The target is a DUF4148 domain-containing protein from Stenotrophomonas.

Target sequence: MRNINMRYFMTKLVITSALLIGSGSAVAQGGGAAQFGALGGTHAGNALACGATPEQAAKLRASHKAQAKTVFGAEAGFDQAYDTAEAQTQKKITDAWKKGQYKPTSEVCSELMKQVRS

Starting binder: SEAQKEFVRQAREQFSKATLDEAQQLFRDLMSYLDELAKVTPDQNGVFRLKSAVYKLTIERVRKLNQ

Folding the sequences together gives this model.
């Protein structure tokens, strides 16, 4: 059942589970690097679809990776996990855009292009 | 949407009191939740914006913890 109202329950469950998870969650620490990488690839792929140059996208990717290192950089395998997820996700976004299956909204583009120009 | 604004408000509150380990775990949990939400919602750009907000909140918290 796809019900938007369940987002509120899921959000509260996640917050509650974070307290319970603090005692030995099975969620892997290395998953954070991949999750950051996927987001970095999403940002770069969307920026390219918004008209950013490859150079601008590369700068955005480098900035995102540097920030991710401040959070997860001490984890073994950070570079590999981040880079793999980044590349895979950027390609997924770019391919979907070229096929007409996805397009960032003007709001998303405005936000991303601010980051690219700064 | 009001639901998205409330999500971000609650996330900001939780990050504001997190230790480094807690911020790392909160990031993982919220991103996993948003990945699941993406499977059942047509609003993919909304999910993207929520993920970006979680990302920014995480970075902001870690920077404050390093001060």
């Amino acid at each position: 059942m796809r019900n938007i109202n369940m987002r509120y329950f899921m959000t509260k469950l996640v917050i509650t589970s974070a307290l319970l998870i603090g005692s030995g969650s099975a969620v892997a620490q290395g998953g954070g690097a991949a999750q950051f990488g996927a987001l970095g690839g999403t940002h770069a792929g969307n920026a390219l679809a918004c008209g950013a140059t490859p150079e601008q996208a590369a700068k955005l990717r480098a900035s995102h990776k540097a920030q991710a290192k401040t959070v997860f950089g001490a984890e073994a395998g950070f570079d590999q996990a981040y880079d793999t997820a980044e590349a895979q996700t950027q390609k997924k976004i770019t391919d979907a855009w070229k096929k007409g299956q996805y397009k960032p909204t003007s709001e998303v583009c405005s936000e991303l292009m601010k980051q690219v120009r700064s | 949407s009001e639901a998205q604004k409330e999500f971000v408000r609650q996330a900001r509150e939780q990050f504001s009191k997190a230790t480094l380990d807690e911020a790392q775990q909160l990031f993982r949990d919220l991103m996993s939740y948003l990945d699941e939400l993406a499977k059942v919602t047509p609003d993919q750009n909304g999910v993207f914006r929520l993920k970006s907000a979680v990302y920014k909140l995480t970075i902001e918290r870690v920077r404050k913890l390093n001060q």

Every structure and binding verdict below comes from computed prediction, not measurement.

## Variant 1: position 30

With leucine 30 changed to methionine, the binder likely holds the target about as tightly as the starting sequence, our first working design. Leu30, in the binder's second helix, has no steady partner, and methionine only grazes target Phe9, although the pose shifts. Leucine stays.

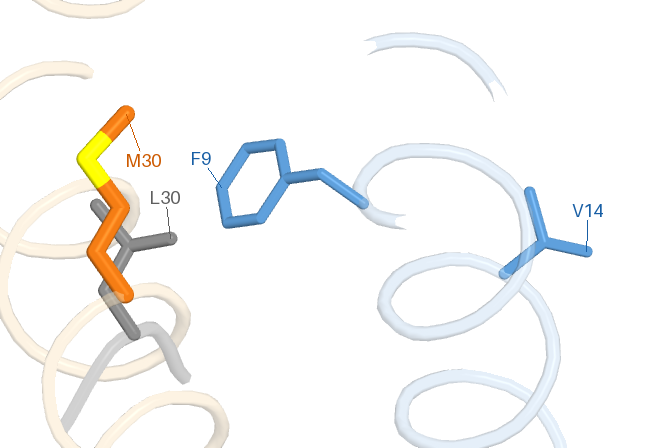
Leucine 30 to methionine, with the old side chain gray, the new one orange, and target Phe9 and Val14 blue. Only one of the repeated predictions is pictured each time, with dashes for its possible hydrogen bonds; the text counts only contacts that most of the models share.

## Variant 2: position 25

Next is glutamine 25 to serine, predicted to do little to binding. Gln25, in the second helix, rests against target Ile21, and the shorter serine loses that contact. It apparently contributes little, and the working design is unchanged.

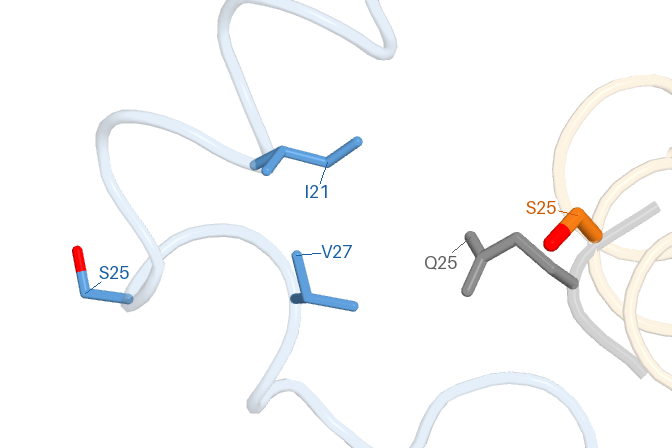
Glutamine 25 to serine, with target Ile21, Ser25 and Val27.

## Variant 3: positions 37 and 59

Changing leucine 37 to histidine and isoleucine 59 to proline seems highly unfavorable to predicted binding. Leu37, in the second helix, has no steady contact, while Ile59, in the third, lies against target Phe36 and Gln67. The variant cannot be placed reliably on the target. Proline lacks the backbone hydrogen that a helix needs, making it the likelier culprit, but neither change is tested alone. Both are dropped.

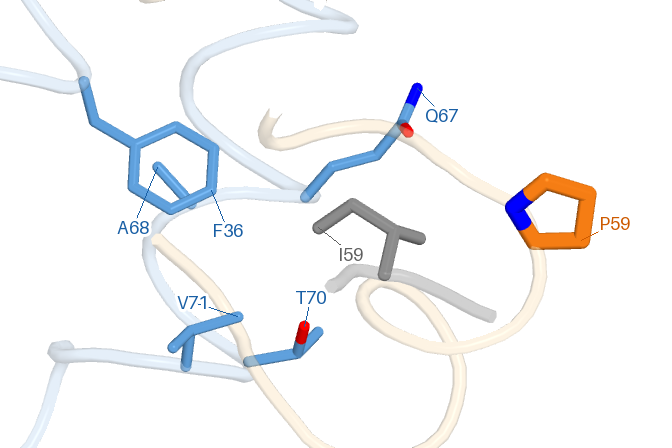
Isoleucine 59 to proline, laid onto the working design's pose, with target Phe36, Gln67 and Val71.

## Variant 4: positions 24 and 28

A binder bearing glutamine 24 to arginine and arginine 28 to glutamate likely forms a looser complex than the working design. Both positions lie in the second helix. Arg24 preserves glutamine's hydrogen bond to the backbone of target Val71 and its contact with Phe72.

Glu28 still meets target Gly32, Gln35 and Phe72 and adds a hydrogen bond to the Gly32 backbone, but the salt bridge to Glu75 disappears. The pose shifts, bringing binder Leu30 against target Phe9. Losing the charge pair plausibly outweighs these gains, though Arg24 may share the blame. Neither change is kept.

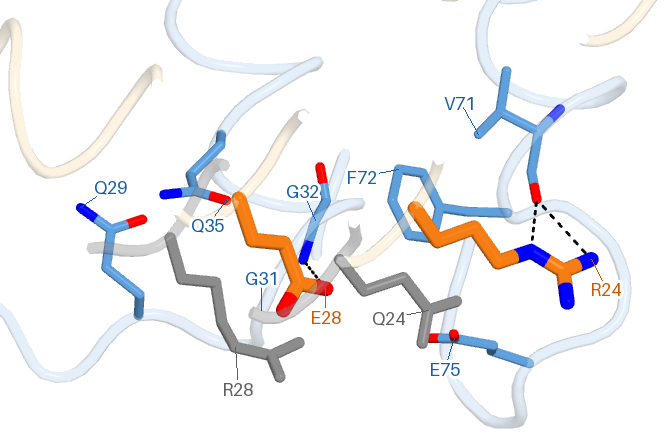
Arginine 28 to glutamate and glutamine 24 to arginine, with target Gly32, Gln35, Val71, Phe72 and Glu75.

## Variant 5: position 41

For threonine 41 to arginine, the prediction is essentially unchanged binding. Thr41 sits in a binder loop with no steady partner. Arginine reaches target Arg2, and elsewhere binder Leu30 meets target Met10. Repulsion between the two arginines may offset the extra packing. Threonine stays.

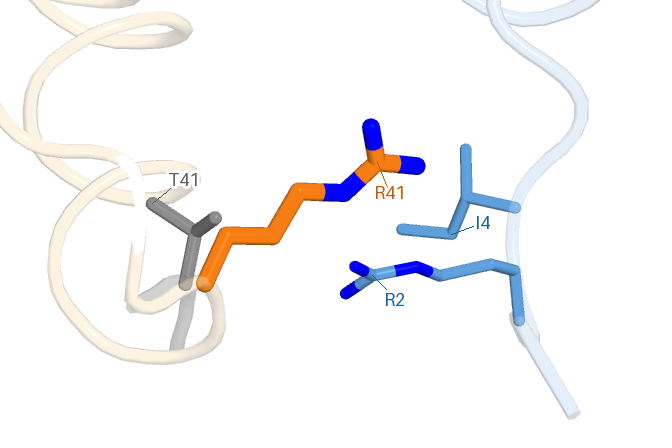
Threonine 41 to arginine, with target Arg2 and Ile4.

## Variant 6: positions 48 and 59

Placing phenylalanine 48 to methionine and isoleucine 59 to phenylalanine in the working design appears to weaken modelled binding greatly. In the third helix, Phe48 nestles among target Thr42, His43, Val108 and Leu112, of which methionine keeps only Thr42 and Val108. Phe59 retains target Gln67 but trades Phe36 for Thr70, and the pose shifts. Poorer packing at either site could explain the loss, and both changes are discarded.

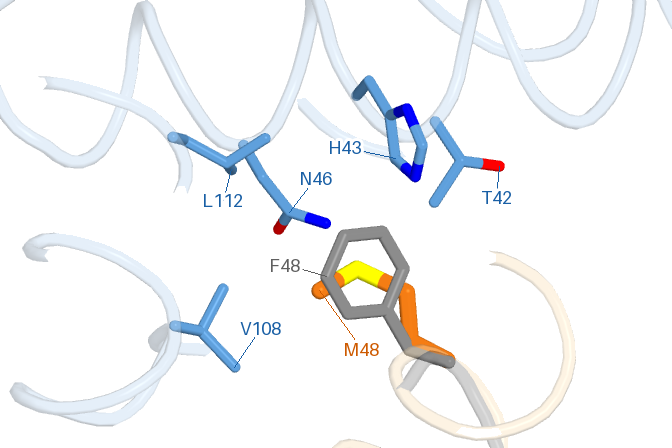
Phenylalanine 48 to methionine, with target Thr42, His43, Val108 and Leu112.

## Variant 7: position 7

With phenylalanine 7 changed to tyrosine, the complex is likely no tighter or looser. Neither ring at this first-helix position makes steady contact with the target here, so the added hydroxyl seems to have nothing to offer. Phenylalanine stays.

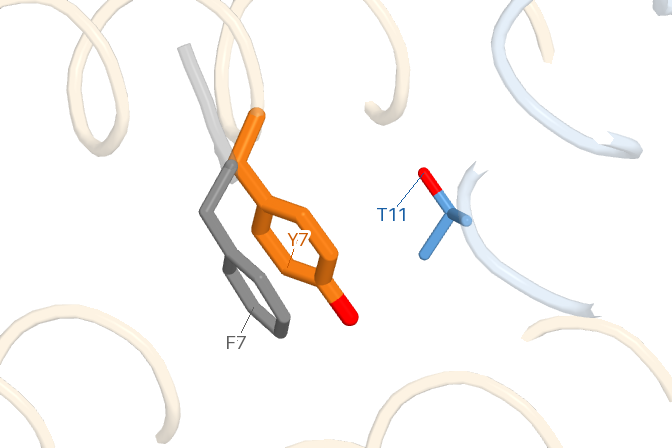
Phenylalanine 7 to tyrosine, with target Thr11.

## Variant 8: positions 14 and 62

Now take glutamine 14 to phenylalanine with valine 62 to phenylalanine: predicted binding is about the same. In the first helix, Phe14 reaches target Met10, where glutamine had no partner. In the third, Phe62 covers target Thr70 and Val71, just as valine did. The pose shifts, but the added hydrophobic bulk brings no evident net benefit, and the pair is set aside.

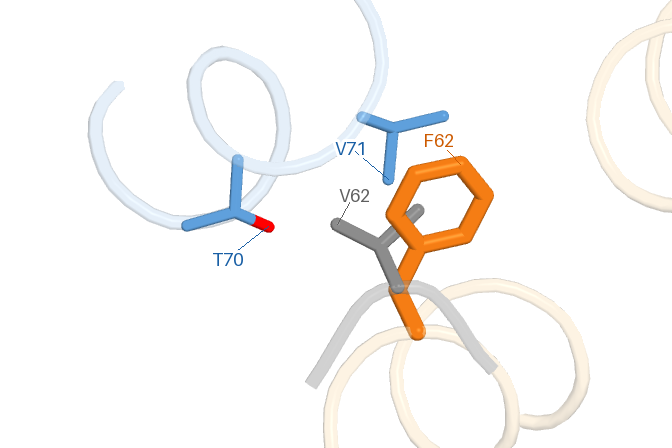
Valine 62 to phenylalanine, with target Thr70 and Val71.

## Variant 9: position 25

Glutamine 25 to tryptophan seems unfavorable to predicted binding. Tryptophan loses the contact with target Ile21 and finds no replacement, while the pose shifts and binder Tyr33 meets target Lys12. Serine gives up Ile21 without penalty, so that loss alone is a poor explanation. The large ring may instead disturb how the binder sits. Glutamine stays.

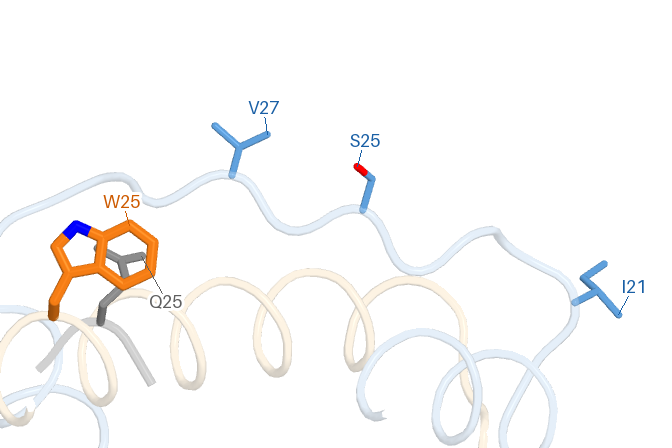
Glutamine 25 to tryptophan, with target Ile21, Ser25 and Val27.

## Variant 10: positions 33 and 48

A binder bearing tyrosine 33 to arginine and phenylalanine 48 to tyrosine likely forms a tighter complex than the working design. Tyr33, in the second helix, has no steady partner, whereas the long arginine lies against target Leu13 and hydrogen-bonds to its backbone.

Tyr48 keeps an aromatic ring against target Thr42, His43 and Val108, exchanges Leu112 for Leu39, and gains a hydrogen bond to His43. The pose shifts, and binder Ser52 loses its own bond to that histidine. Each new side chain combines packing with a hydrogen bond, so either or both could account for the gain. Both enter the working design.

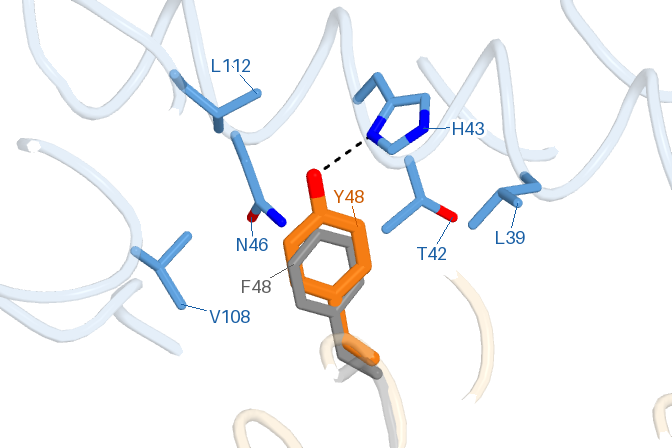
Phenylalanine 48 to tyrosine, with target Leu39, Thr42, His43, Val108 and Leu112.

## Variant 11: position 48

For tyrosine 48 to tryptophan, the prediction is reduced binding. Tryptophan also hydrogen-bonds to target His43 and touches Val108, but it gives up Leu39 and Thr42 while picking up Leu112. Nearby, binder Asn45 loses its packing against target Thr105 and Val108. The double ring may be too large to fit without unsettling its neighbor. Tyrosine stays.

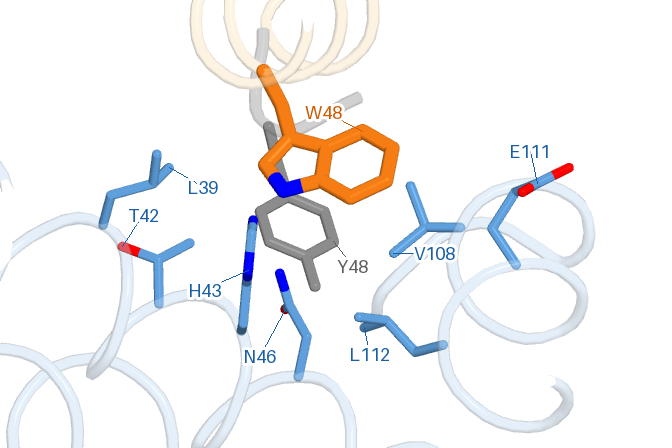
Tyrosine 48 to tryptophan, with target Leu39, Thr42, His43, Val108 and Leu112.

## Variant 12: positions 31 and 33

Changing methionine 31 to phenylalanine and arginine 33 back to tyrosine appears very unfavorable to modelled binding. In the second helix, Phe31 touches target Gln35 and Leu39 as methionine does. Tyr33 loses both the packing and the hydrogen bond at target Leu13, and the pose shifts. This suggests that Arg33 matters, but a rigid ring in place of flexible methionine could also be costly. The working design keeps Met31 and Arg33.

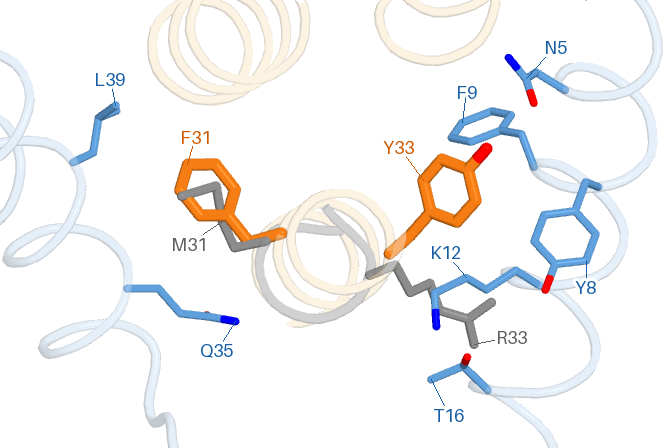
Arginine 33 to tyrosine and methionine 31 to phenylalanine, with target Phe9, Lys12, Gln35 and Leu39.

## Variant 13: positions 48 and 55

With tyrosine 48 changed to glutamine and tyrosine 55 to phenylalanine, the complex is likely about as tight as before. Of the ring's target partners, Gln48 keeps only Thr42, but it forms hydrogen bonds to target Asn46 and Tyr102. Further along the third helix, Phe55 still lies against target Phe36, Leu39, His64 and Gln67, without tyrosine's hydrogen bond to Gln67.

Binder Ser52 also regains its bond to target His43, and binder Val62 its contact with target Thr70. Gains and losses may cancel, so neither change is necessarily neutral alone. Neither is carried forward.

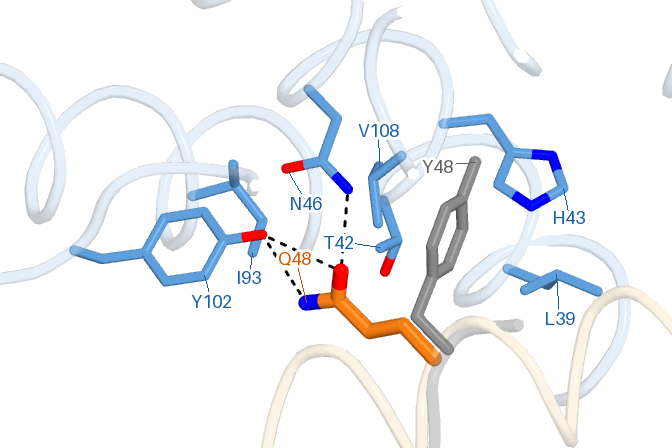
Tyrosine 48 to glutamine, with target Thr42, His43, Asn46 and Tyr102.

## Variant 14: position 55

Next comes tyrosine 55 to proline, predicted to reduce binding sharply. Tyr55 contacts target Phe36, Leu39, His64 and Gln67, whereas the proline variant yields no trustworthy arrangement of the complex. Proline probably distorts the third helix, which carries several of the binder's contact residues. The change is dropped.

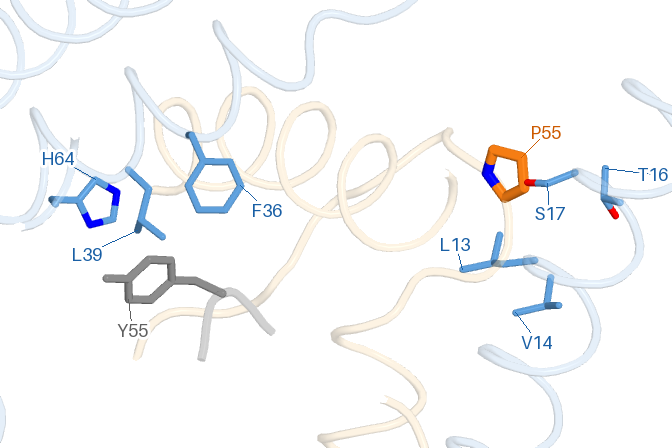
Tyrosine 55 to proline, laid onto the working design's pose, with target Phe36, Leu39 and His64.

## Variant 15: position 55

Tyrosine 55 to alanine seems favorable to predicted binding. Alanine touches only target Phe36, giving up Leu39, His64 and Gln67, including the hydrogen bond to the last. Elsewhere, binder Phe27 gains a contact with target Gly32.

The contacts alone do not explain the improvement. Unlike proline, alanine strongly favors a helix, and its small size may let the surrounding residues settle more comfortably against the target. Ala55 joins Arg33 and Tyr48 in the working design.

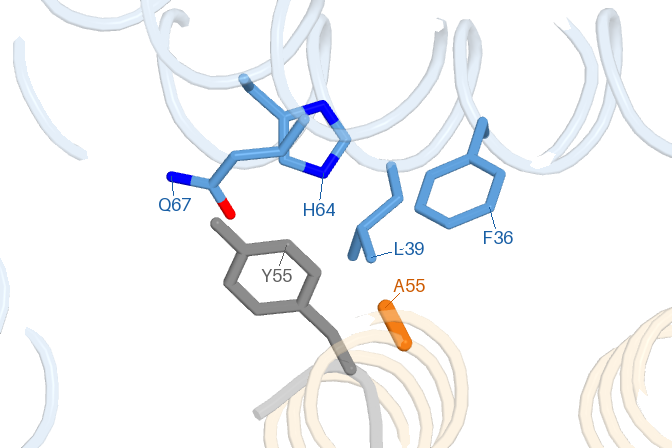
Tyrosine 55 to alanine, with target Phe36, Leu39, His64 and Gln67.

## Variant 16: positions 27 and 28

A binder bearing phenylalanine 27 to aspartate and arginine 28 to threonine likely forms a looser complex than the working design. In the second helix, Asp27 loses target Gly32 and Gln35 and puts a charge against the nonpolar rings of Phe36 and Phe72. Thr28 keeps the hydrogen bond from its backbone to target Gln35 but loses Phe72 and the Glu75 salt bridge. Either change could be costly, and both are discarded.

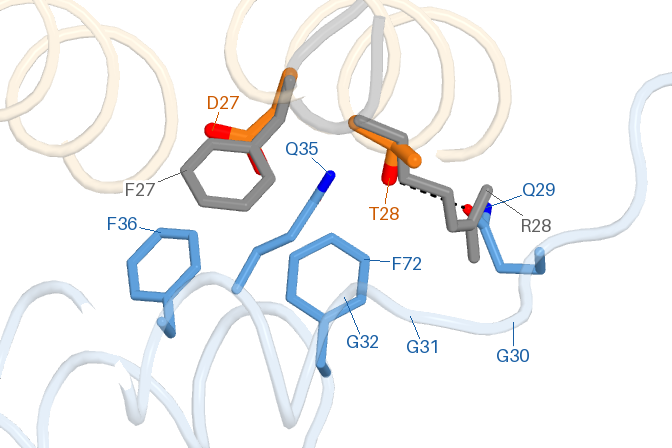
Arginine 28 to threonine and phenylalanine 27 to aspartate, with target Gly32, Gln35, Phe36 and Phe72.

## Variant 17: positions 45 and 52

For asparagine 45 to glutamate with serine 52 to aspartate, both in the third helix, the prediction is little effect on binding. Asn45 hydrogen-bonds to the target backbone at Lys103 and Thr105. Glu45 still bonds to Thr105 and touches Val108, but it loses Lys103 and Pro104 and sits near the like charge of target Glu107.

Where Ser52 only brushes target Leu39 and His43, Asp52 rests on His43 and hydrogen-bonds to it. Binder Arg49, meanwhile, loses contact with target Val108. These effects may balance, and the working design stands.

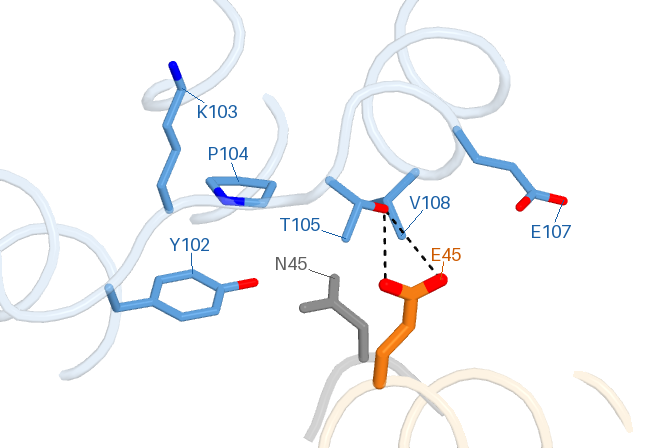
Asparagine 45 to glutamate, with target Lys103, Pro104, Thr105, Glu107 and Val108.

## The resulting design

The best design of the series carries tyrosine 33 to arginine, phenylalanine 48 to tyrosine and tyrosine 55 to alanine. It is predicted to bind far better than the start, with a confidently modelled interface.

Final binder: SEAQKEFVRQAREQFSKATLDEAQQLFRDLMSRLDELAKVTPDQNGVYRLKSAVAKLTIERVRKLNQ

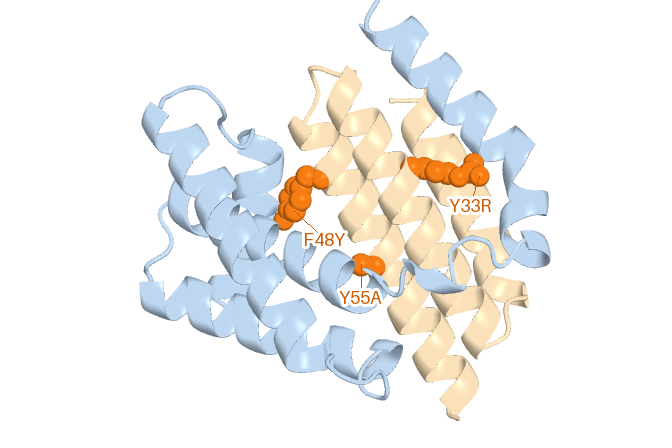
The whole final complex, with the target pale blue, the binder pale orange, and side chains that differ from the start as orange spheres.

## What the predictions favor

The binder's second and third helices carry most of the modelled interface. On the second, the predictions favor an aromatic Phe27 against target Phe36 and Phe72, a positive Arg28 paired with target Glu75, a flexible Met31 beside target Gln35 and Leu39, and a long Arg33 reaching target Phe9 and Leu13. All these preferences rest on paired changes, so their individual weights are uncertain.

On the third helix, they favor tyrosine at position 48, which packs between target Leu39, Thr42 and Val108 while hydrogen-bonding to His43, although glutamine does about as well when paired with binder Phe55. Position 55 does best with small, helix-friendly alanine against target Phe36. The best design also keeps an aliphatic Ile59 on that same target ring, and a neutral, polar Asn45 bonded to the target's loop backbone.

The predictions argue against proline within the third helix and tryptophan at positions 25 or 48, and, less certainly, against acidic residues at 27 or 28. They favor side chains that match the local space and charge and preserve the helix, and give little reward for bulk alone.